# Designing a minibinder against a Cupriavidus DUF6471 protein

The starting design is a 63-residue minibinder that lays its first and third helices across a mostly helical face of its target, a DUF6471 domain-containing protein from Cupriavidus.

Target sequence: MAHTDTAWTRLAARTARGLLARKGCAFQELAASLSAMGISESFRGAESKVQRGTFTFAYFLAILKAVGGECSQQWKHFIDSEDAWEVAASHVILHEINSQGLNIQDLSGHLERFGISLNPDRLVTQLSSGQFPFTLLLQLALVVPIADLSRFVDQCDILEAAGTADTGIDVAERARRSGHSKRTQRIP

Starting design: MKAAKVAIAKVEKIVEKVVKEKLSAEEIYKELMKLKKDLKKKFGSNKFIDEHIDYIYLFLSRQ

In silico complex, binder last:
Amino acid sequence: MAHTDTAWTRLAARTARGLLARKGCAFQELAASLSAMGISESFRGAESKVQRGTFTFAYFLAILKAVGGECSQQWKHFIDSEDAWEVAASHVILHEINSQGLNIQDLSGHLERFGISLNPDRLVTQLSSGQFPFTLLLQLALVVPIADLSRFVDQCDILEAAGTADTGIDVAERARRSGHSKRTQRIP
Amino acid sequence: MKAAKVAIAKVEKIVEKVVKEKLSAEEIYKELMKLKKDLKKKFGSNKFIDEHIDYIYLFLSRQ
Repeated sequence: MAHTDTAWTRLAARTARGLLARKGCAFQELAASLSAMGISESFRGAESKVQRGTFTFAYFLAILKAVGGECSQQWKHFIDSEDAWEVAASHVILHEINSQGLNIQDLSGHLERFGISLNPDRLVTQLSSGQFPFTLLLQLALVVPIADLSRFVDQCDILEAAGTADTGIDVAERARRSGHSKRTQRIP
Repeated sequence: MKAAKVAIAKVEKIVEKVVKEKLSAEEIYKELMKLKKDLKKKFGSNKFIDEHIDYIYLFLSRQ
């Protein structure tokens, strides 16, 4: 990936920084807490990952636990499993996708309408393994309700990030025009 | 903990197989139930891992 400075990575970075600021947690303290939890991390490493916004959703969940951030009982259920942050990440997102009865073609097709082209096969692998960036979670929030995410980022900021990829076009209007359900044959 | 790490690695391989070979829902079920059984034999029962595998089955079988 040649681009680590996108509307999405900037939103991801802002989201994590906001959480740290609300909890009064400096990067040195974060690195120490993550290390105490078995996630080897230096001050510089933590700062770099957060500031670049390229961290994984699993890493964000680890931060959330490290700083004692508030989340629903559902996320807490997944986060309290030890040493399995990728499992927790996968659990969280698959719970939401399965609850909506969505399949991978629905997700990919809906994202395409926001100008986000993701390979469905790679998406399946990423979501199932829990090895995906937080930016992918933010993008998925365009098409999957992720109730707990609103604790950390406003939906309007997610829509704004999506709109930055398309000059002069209303993302919501484009999604409505492209979202005709006639061509999908989803199994509920 | 060690069970979760092994589960992640084996899930990745099963998902790659599902995608590459375009496995049917029945074939996906057999692969994932075998994984559950193998993990239970090696590490004992783990409800979190079992739930995760169930979520993966639901997700994969909806293709």

In binder helix 1, Val11, Val15 and Val19 follow the target stretch from Asp121 to Ser128. In helix 3, Phe59 sits on a hydrophobic patch formed by target Leu94, Ile97, Ile104, Val124 and Leu127. All structures and binding effects here are computational predictions, not measurements.

## p.Arg62Asn

Binder Arg62, late in helix 3, hydrogen-bonds to target Asn98 and contacts Gly101 and Asn103. With asparagine, the modelled interaction is about the same, and the starting design remains the current lead. The new amide bonds to the backbone of target Gly101 and Leu102, which may offset the lost contacts.

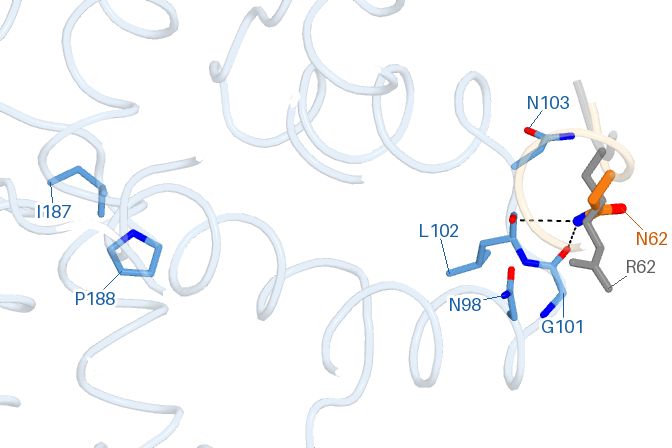
p.Arg62Asn near target Asn98, Gly101, Leu102 and Asn103, with the old side chain gray, the new one orange and target residues blue. Each close-up shows one of several predicted models, with close polar atoms joined by dashes; the text goes by what most predictions agree on, which may be fewer bonds.

## p.Ala4Lys, p.His52Asn, p.Tyr55Glu and p.Leu58Ile

Binder Ala4 touches target Ala84. On helix 3, His52 meets target Val87, Ser90 and His91, Tyr55 covers target Phe78, His91, Leu94 and His95, and Leu58 grazes target Asn98. The modelled interaction gets far weaker, and the mutant cannot be placed reliably. Replacing both rings with smaller polar groups may cost packing, but no mutation is isolated.

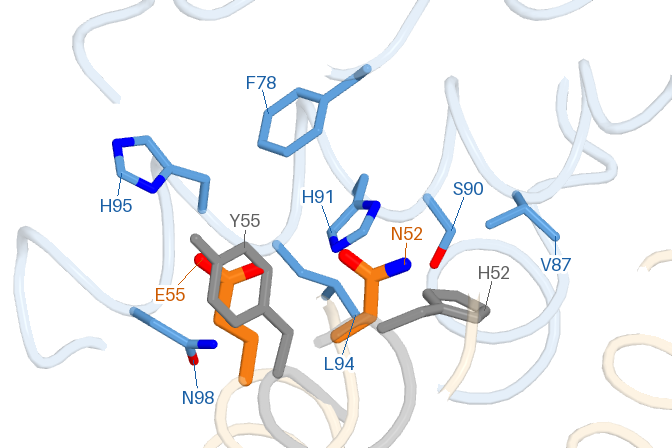
p.Tyr55Glu and p.His52Asn, overlaid on the current lead's pose, with target Val87, His91, Leu94 and His95.

## p.Ile8Ala, p.Phe48Tyr, p.Leu60Gln and p.Arg62Ala

Binder Ile8 rests on target Val87 and Phe48 on target Ser81, while Leu60 skims target Val124 and Ser128, and Arg62 bonds to target Asn98. Together these mutations make the modelled interaction much weaker. No dependable pose emerges, so lost hydrophobic surface and hydrogen bonding are only possible causes.

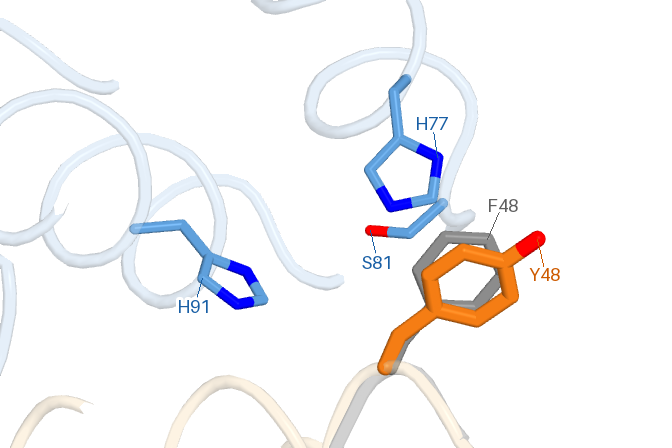
p.Phe48Tyr, overlaid on the current lead's pose, with target His77, Ser81 and His91.

## p.Val15Gln

Binder Val15, in helix 1, nestles against target Val124 and Thr125. Glutamine weakens the modelled interaction sharply and leaves the binder's placement uncertain. A longer, polar side chain probably fits poorly where the helices approach each other.

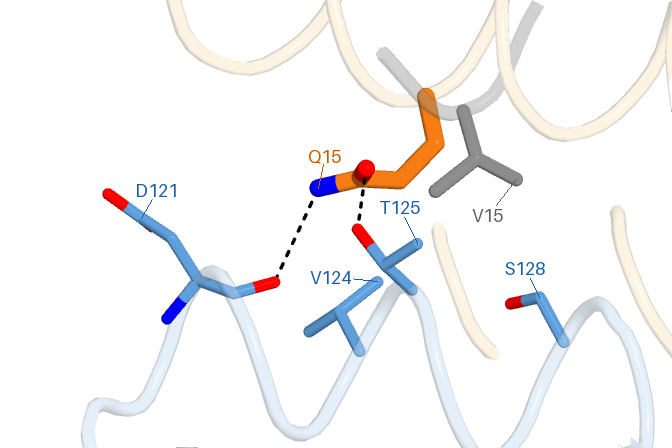
p.Val15Gln with target Asp121, Val124, Thr125 and Ser128.

## p.Met1Ala, p.Phe48Leu, p.Tyr55Phe and p.Arg62Val

Binder Met1 and Phe48 touch target Glu82 and Ser81, respectively, while binder Tyr55 and Arg62 hydrogen-bond to target His95 and Asn98. The modelled interaction becomes far weaker, with no trustworthy pose. Phenylalanine and valine cannot make those side-chain bonds, although any of the mutations could contribute.

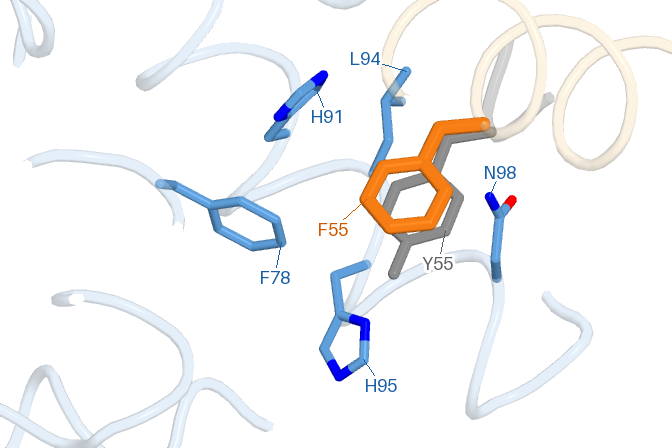
p.Tyr55Phe with target Phe78, His91, Leu94, His95 and Asn98.

## p.Leu60Glu

Binder Leu60, in helix 3, only brushes target Val124 and Ser128. Glutamate here gives a much weaker modelled interaction and no settled placement. Such light contacts do not explain the drop; perhaps the charge is poorly solvated, or leucine supports the binder's own fold.

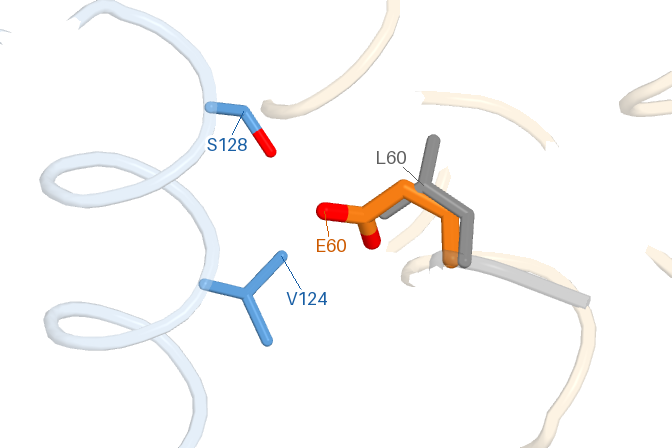
p.Leu60Glu, overlaid on the current lead's pose, with target Val124 and Ser128.

## p.Leu58Glu

Binder Leu58, on the same helix, makes glancing contact with target Asn98. The modelled interaction gets stronger, and this mutant becomes the current lead. Glu58 lies against target Asn98 and hydrogen-bonds to it, while binder Arg62 gains packing on that residue and a bond to the backbone of target Leu102. A carboxylate can accept a hydrogen bond from an amide, which likely explains its advantage over leucine.

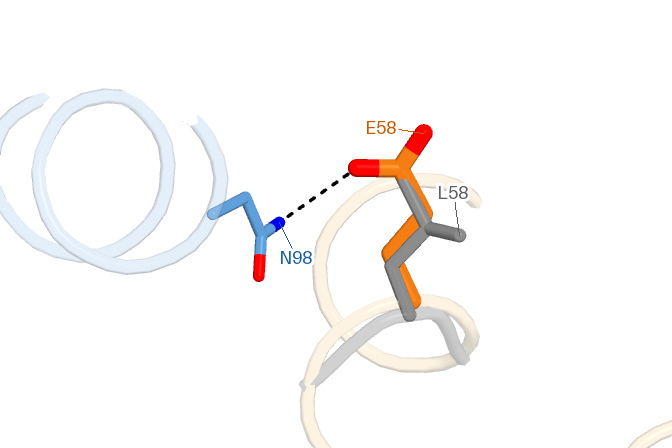
p.Leu58Glu with target Asn98.

## p.Phe48Gly

In the current lead, Phe48 of helix 3 leans on target His77 and Ser81 and has a backbone hydrogen bond with target His91. With glycine, the modelled interaction is far weaker. Gly48 scarcely reaches target Glu82 and His91. Lost packing and glycine's tendency to loosen helices are both plausible causes.

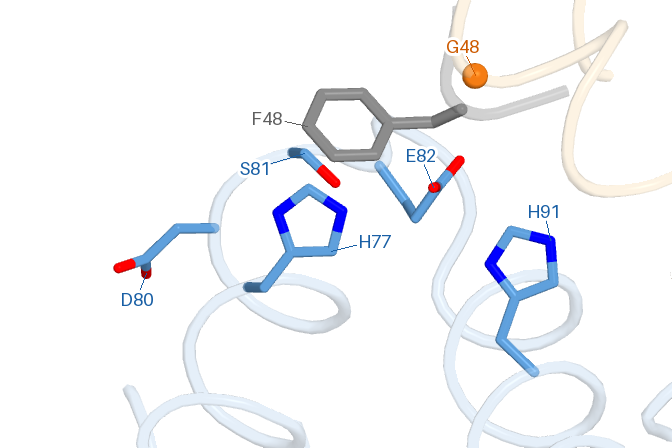
p.Phe48Gly with target His77, Ser81, Glu82 and His91.

## p.His52Trp

Binder His52 sits among target Val87, Ser90 and His91, bonding to Ser90 and the backbone of Ser128. Tryptophan strengthens the modelled interaction and joins Glu58 in the current lead. Trp52 keeps the packing partners and the Ser90 bond but loses the Ser128 bond, and binder Ile56 now reaches target Leu94. The larger ring probably fills the site better while still donating a hydrogen bond.

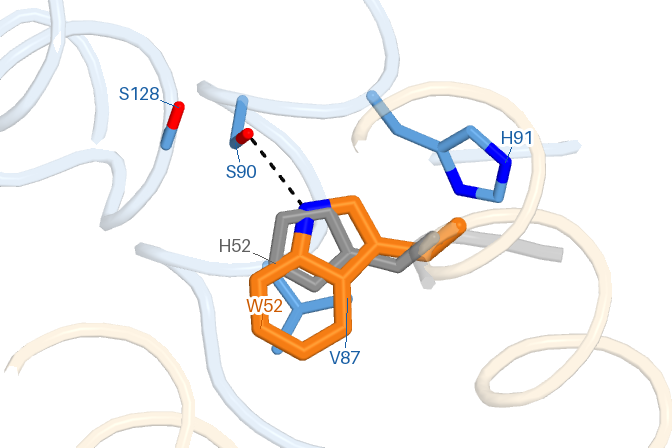
p.His52Trp with target Val87, Ser90, His91 and Ser128.

## p.Ile56Val

Binder Ile56, in helix 3, contacts target Leu94. Shortening it leaves the modelled interaction essentially unchanged, so isoleucine stays. Valine still reaches that leucine, suggesting that the extra carbon matters little.

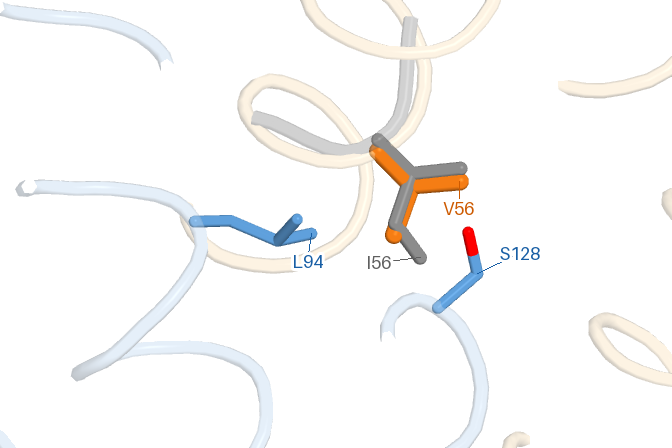
p.Ile56Val with target Leu94 and Ser128.

## p.Glu12Lys

Binder Glu12, in helix 1, lies against target Ser129. The modelled interaction holds about level when the charge is reversed, and the current lead stands. Lysine adds contact with target Thr125 and a hydrogen bond to Gln131, perhaps worth little because water competes for such bonds.

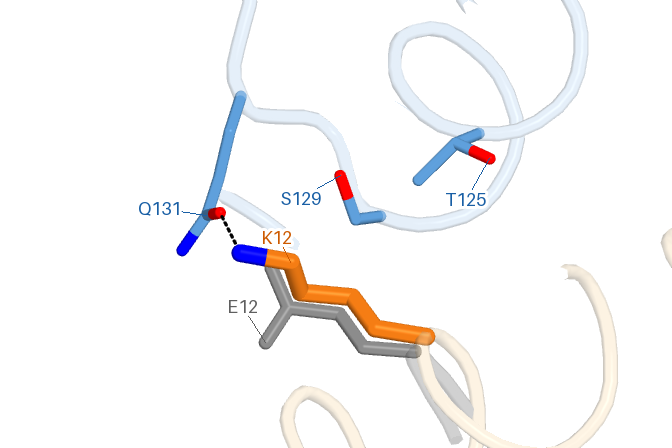
p.Glu12Lys with target Thr125, Ser129 and Gln131.

## p.Ile8Val, p.Glu12Lys, p.Val15Ala and p.Tyr55Ala

Binder Ile8 touches target Val87, Glu12 target Ser129, and Val15 target Val124 and Thr125, while Tyr55 spans target His91, Leu94 and His95. The result is a stronger modelled interaction, and all four mutations carry forward.

Val8 now meets target Glu86 and Ser129, Lys12 bonds to target Gln131, and binder Ala15 and Glu16 touch target Thr125. Ala55 retains only a backbone bond with target Asn98. Smaller side chains may let the helices settle better, but no single mutation can take credit, and p.Glu12Lys alone makes little difference.

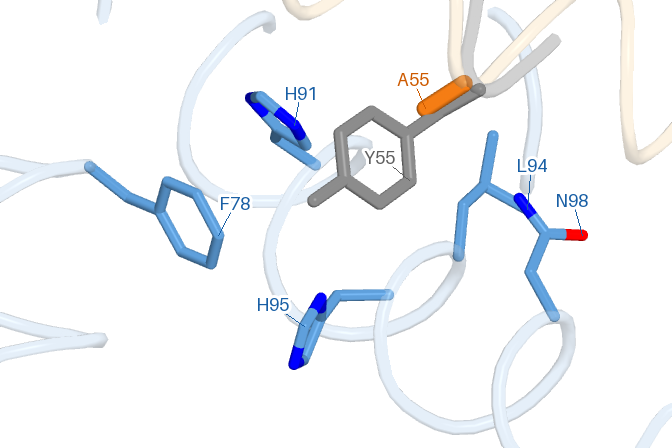
p.Tyr55Ala with target Phe78, His91, Leu94, His95 and Asn98.

## p.Lys12Arg

Binder Lys12 touches target Ser129 and bonds to Gln131. Arginine brings no clear change in the modelled interaction and is not kept. It preserves both contacts and adds target Thr125, so either long, basic side chain seems to serve.

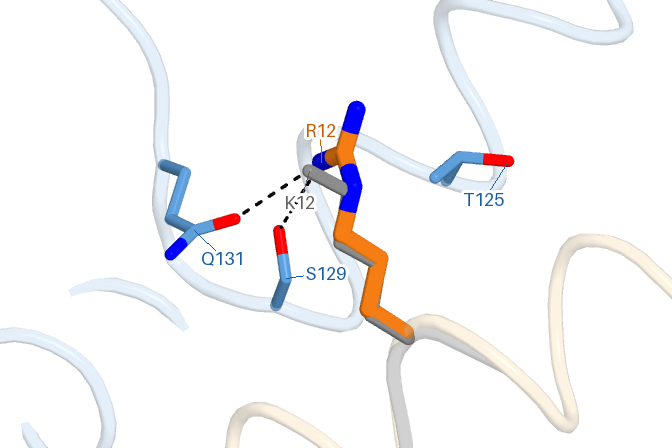
p.Lys12Arg with target Thr125, Ser129 and Gln131.

## p.Glu51Met

Binder Glu51, in helix 3, hydrogen-bonds to target His77. The modelled interaction is similar with methionine, and glutamate remains. Met51 rests against the histidine instead, apparently trading a bond for comparable packing.

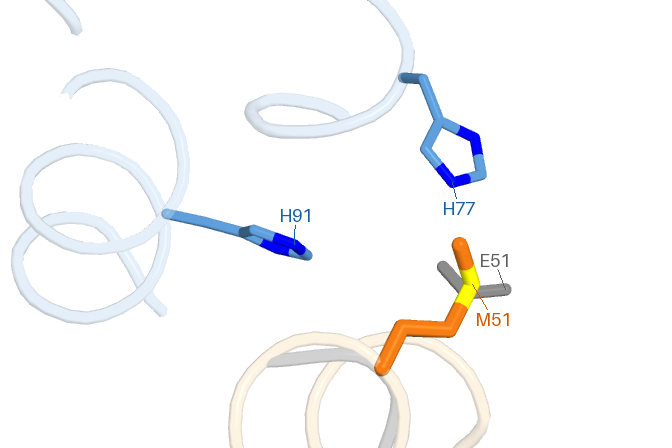
p.Glu51Met with target His77 and His91.

## p.Lys2Ser, p.Phe48Lys, p.Trp52Tyr and p.Ile56Val

Binder Lys2, in the opening loop, touches target Asp83. Phe48 meets target His77, Trp52 target Val87, Ser90 and His91, and Ile56 target Leu94 and Ser128. The modelled interaction hardly shifts, and none of these mutations is adopted.

Ser2 bonds to target Asp83, and Lys48 touches target His77 and bonds to its backbone. Tyr52 loses target His91 but bonds to the backbone of Ser128, while Val56 keeps only target Leu94. New polar contacts may balance the reduced packing.

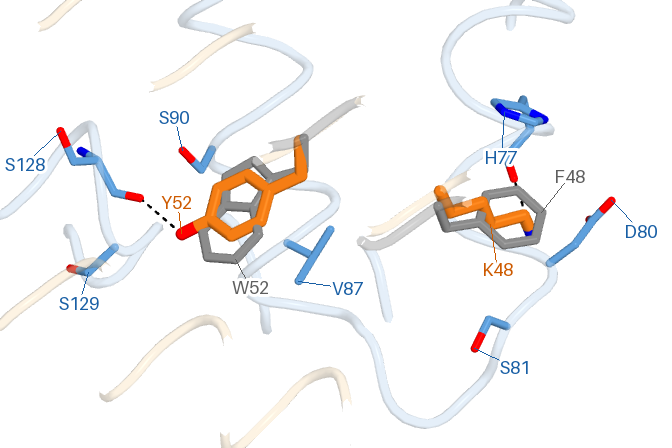
p.Trp52Tyr and p.Phe48Lys with target His77, Val87, Ser90 and Ser128.

## p.Arg62Asn revisited

Binder Arg62 now bonds to target Asn98 and lies along the Gly101 to Asn103 loop. Asparagine again leaves the modelled interaction much as it is, so arginine stays. Asn62 bonds to the backbone of target Leu102, which may compensate for its shorter reach.

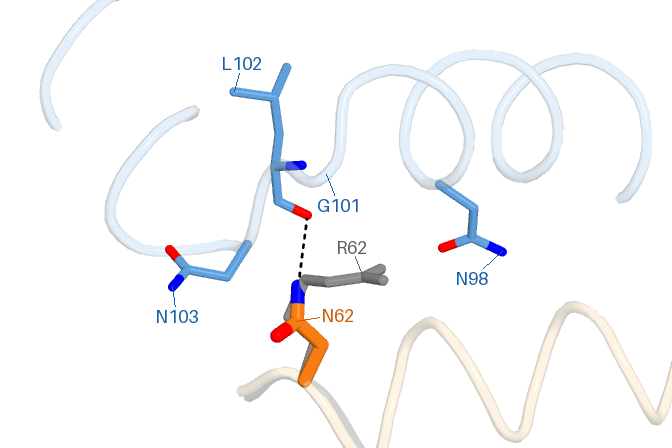
p.Arg62Asn with target Asn98, Gly101, Leu102 and Asn103.

## The resulting design and what the predictions favor

The best design carries p.Ile8Val, p.Glu12Lys, p.Val15Ala, p.His52Trp, p.Tyr55Ala and p.Leu58Glu. Its modelled interaction is far stronger than the starting design's, and its interface is predicted with confidence.

Final design: MKAAKVAVAKVKKIAEKVVKEKLSAEEIYKELMKLKKDLKKKFGSNKFIDEWIDAIYEFLSRQ

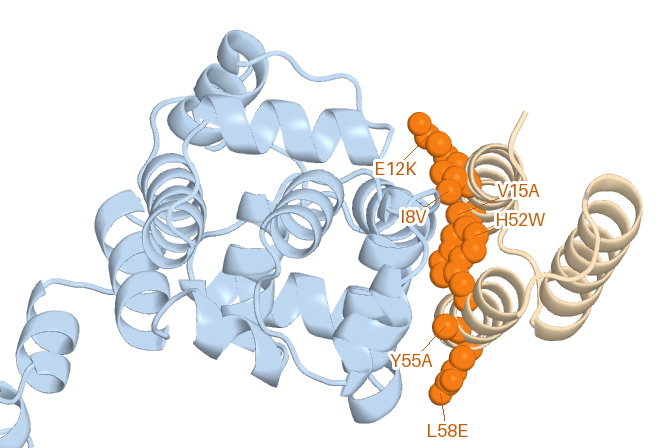
The whole final complex, with the target pale blue, the binder pale orange and side chains that differ from the start as orange spheres.

On binder helix 3, the predictions favor a large aromatic hydrogen-bond donor at position 52, facing target Val87, Ser90 and His91. They also favor glutamate at 58 beside target Asn98, although only its packing persists in the final model. Binder Phe59 covers the hydrophobic patch around target Leu94, but no mutant tests it. On helix 1, small nonpolar residues at 8 and 15 are favored as part of a set with Lys12 and Ala55.

Other binder positions allow a choice: lysine or arginine at 12, glutamate or methionine at 51, isoleucine or valine at 56, and arginine or asparagine at 62. The predictions argue most clearly against glutamine at 15, glycine at 48 and glutamate in place of Leu60.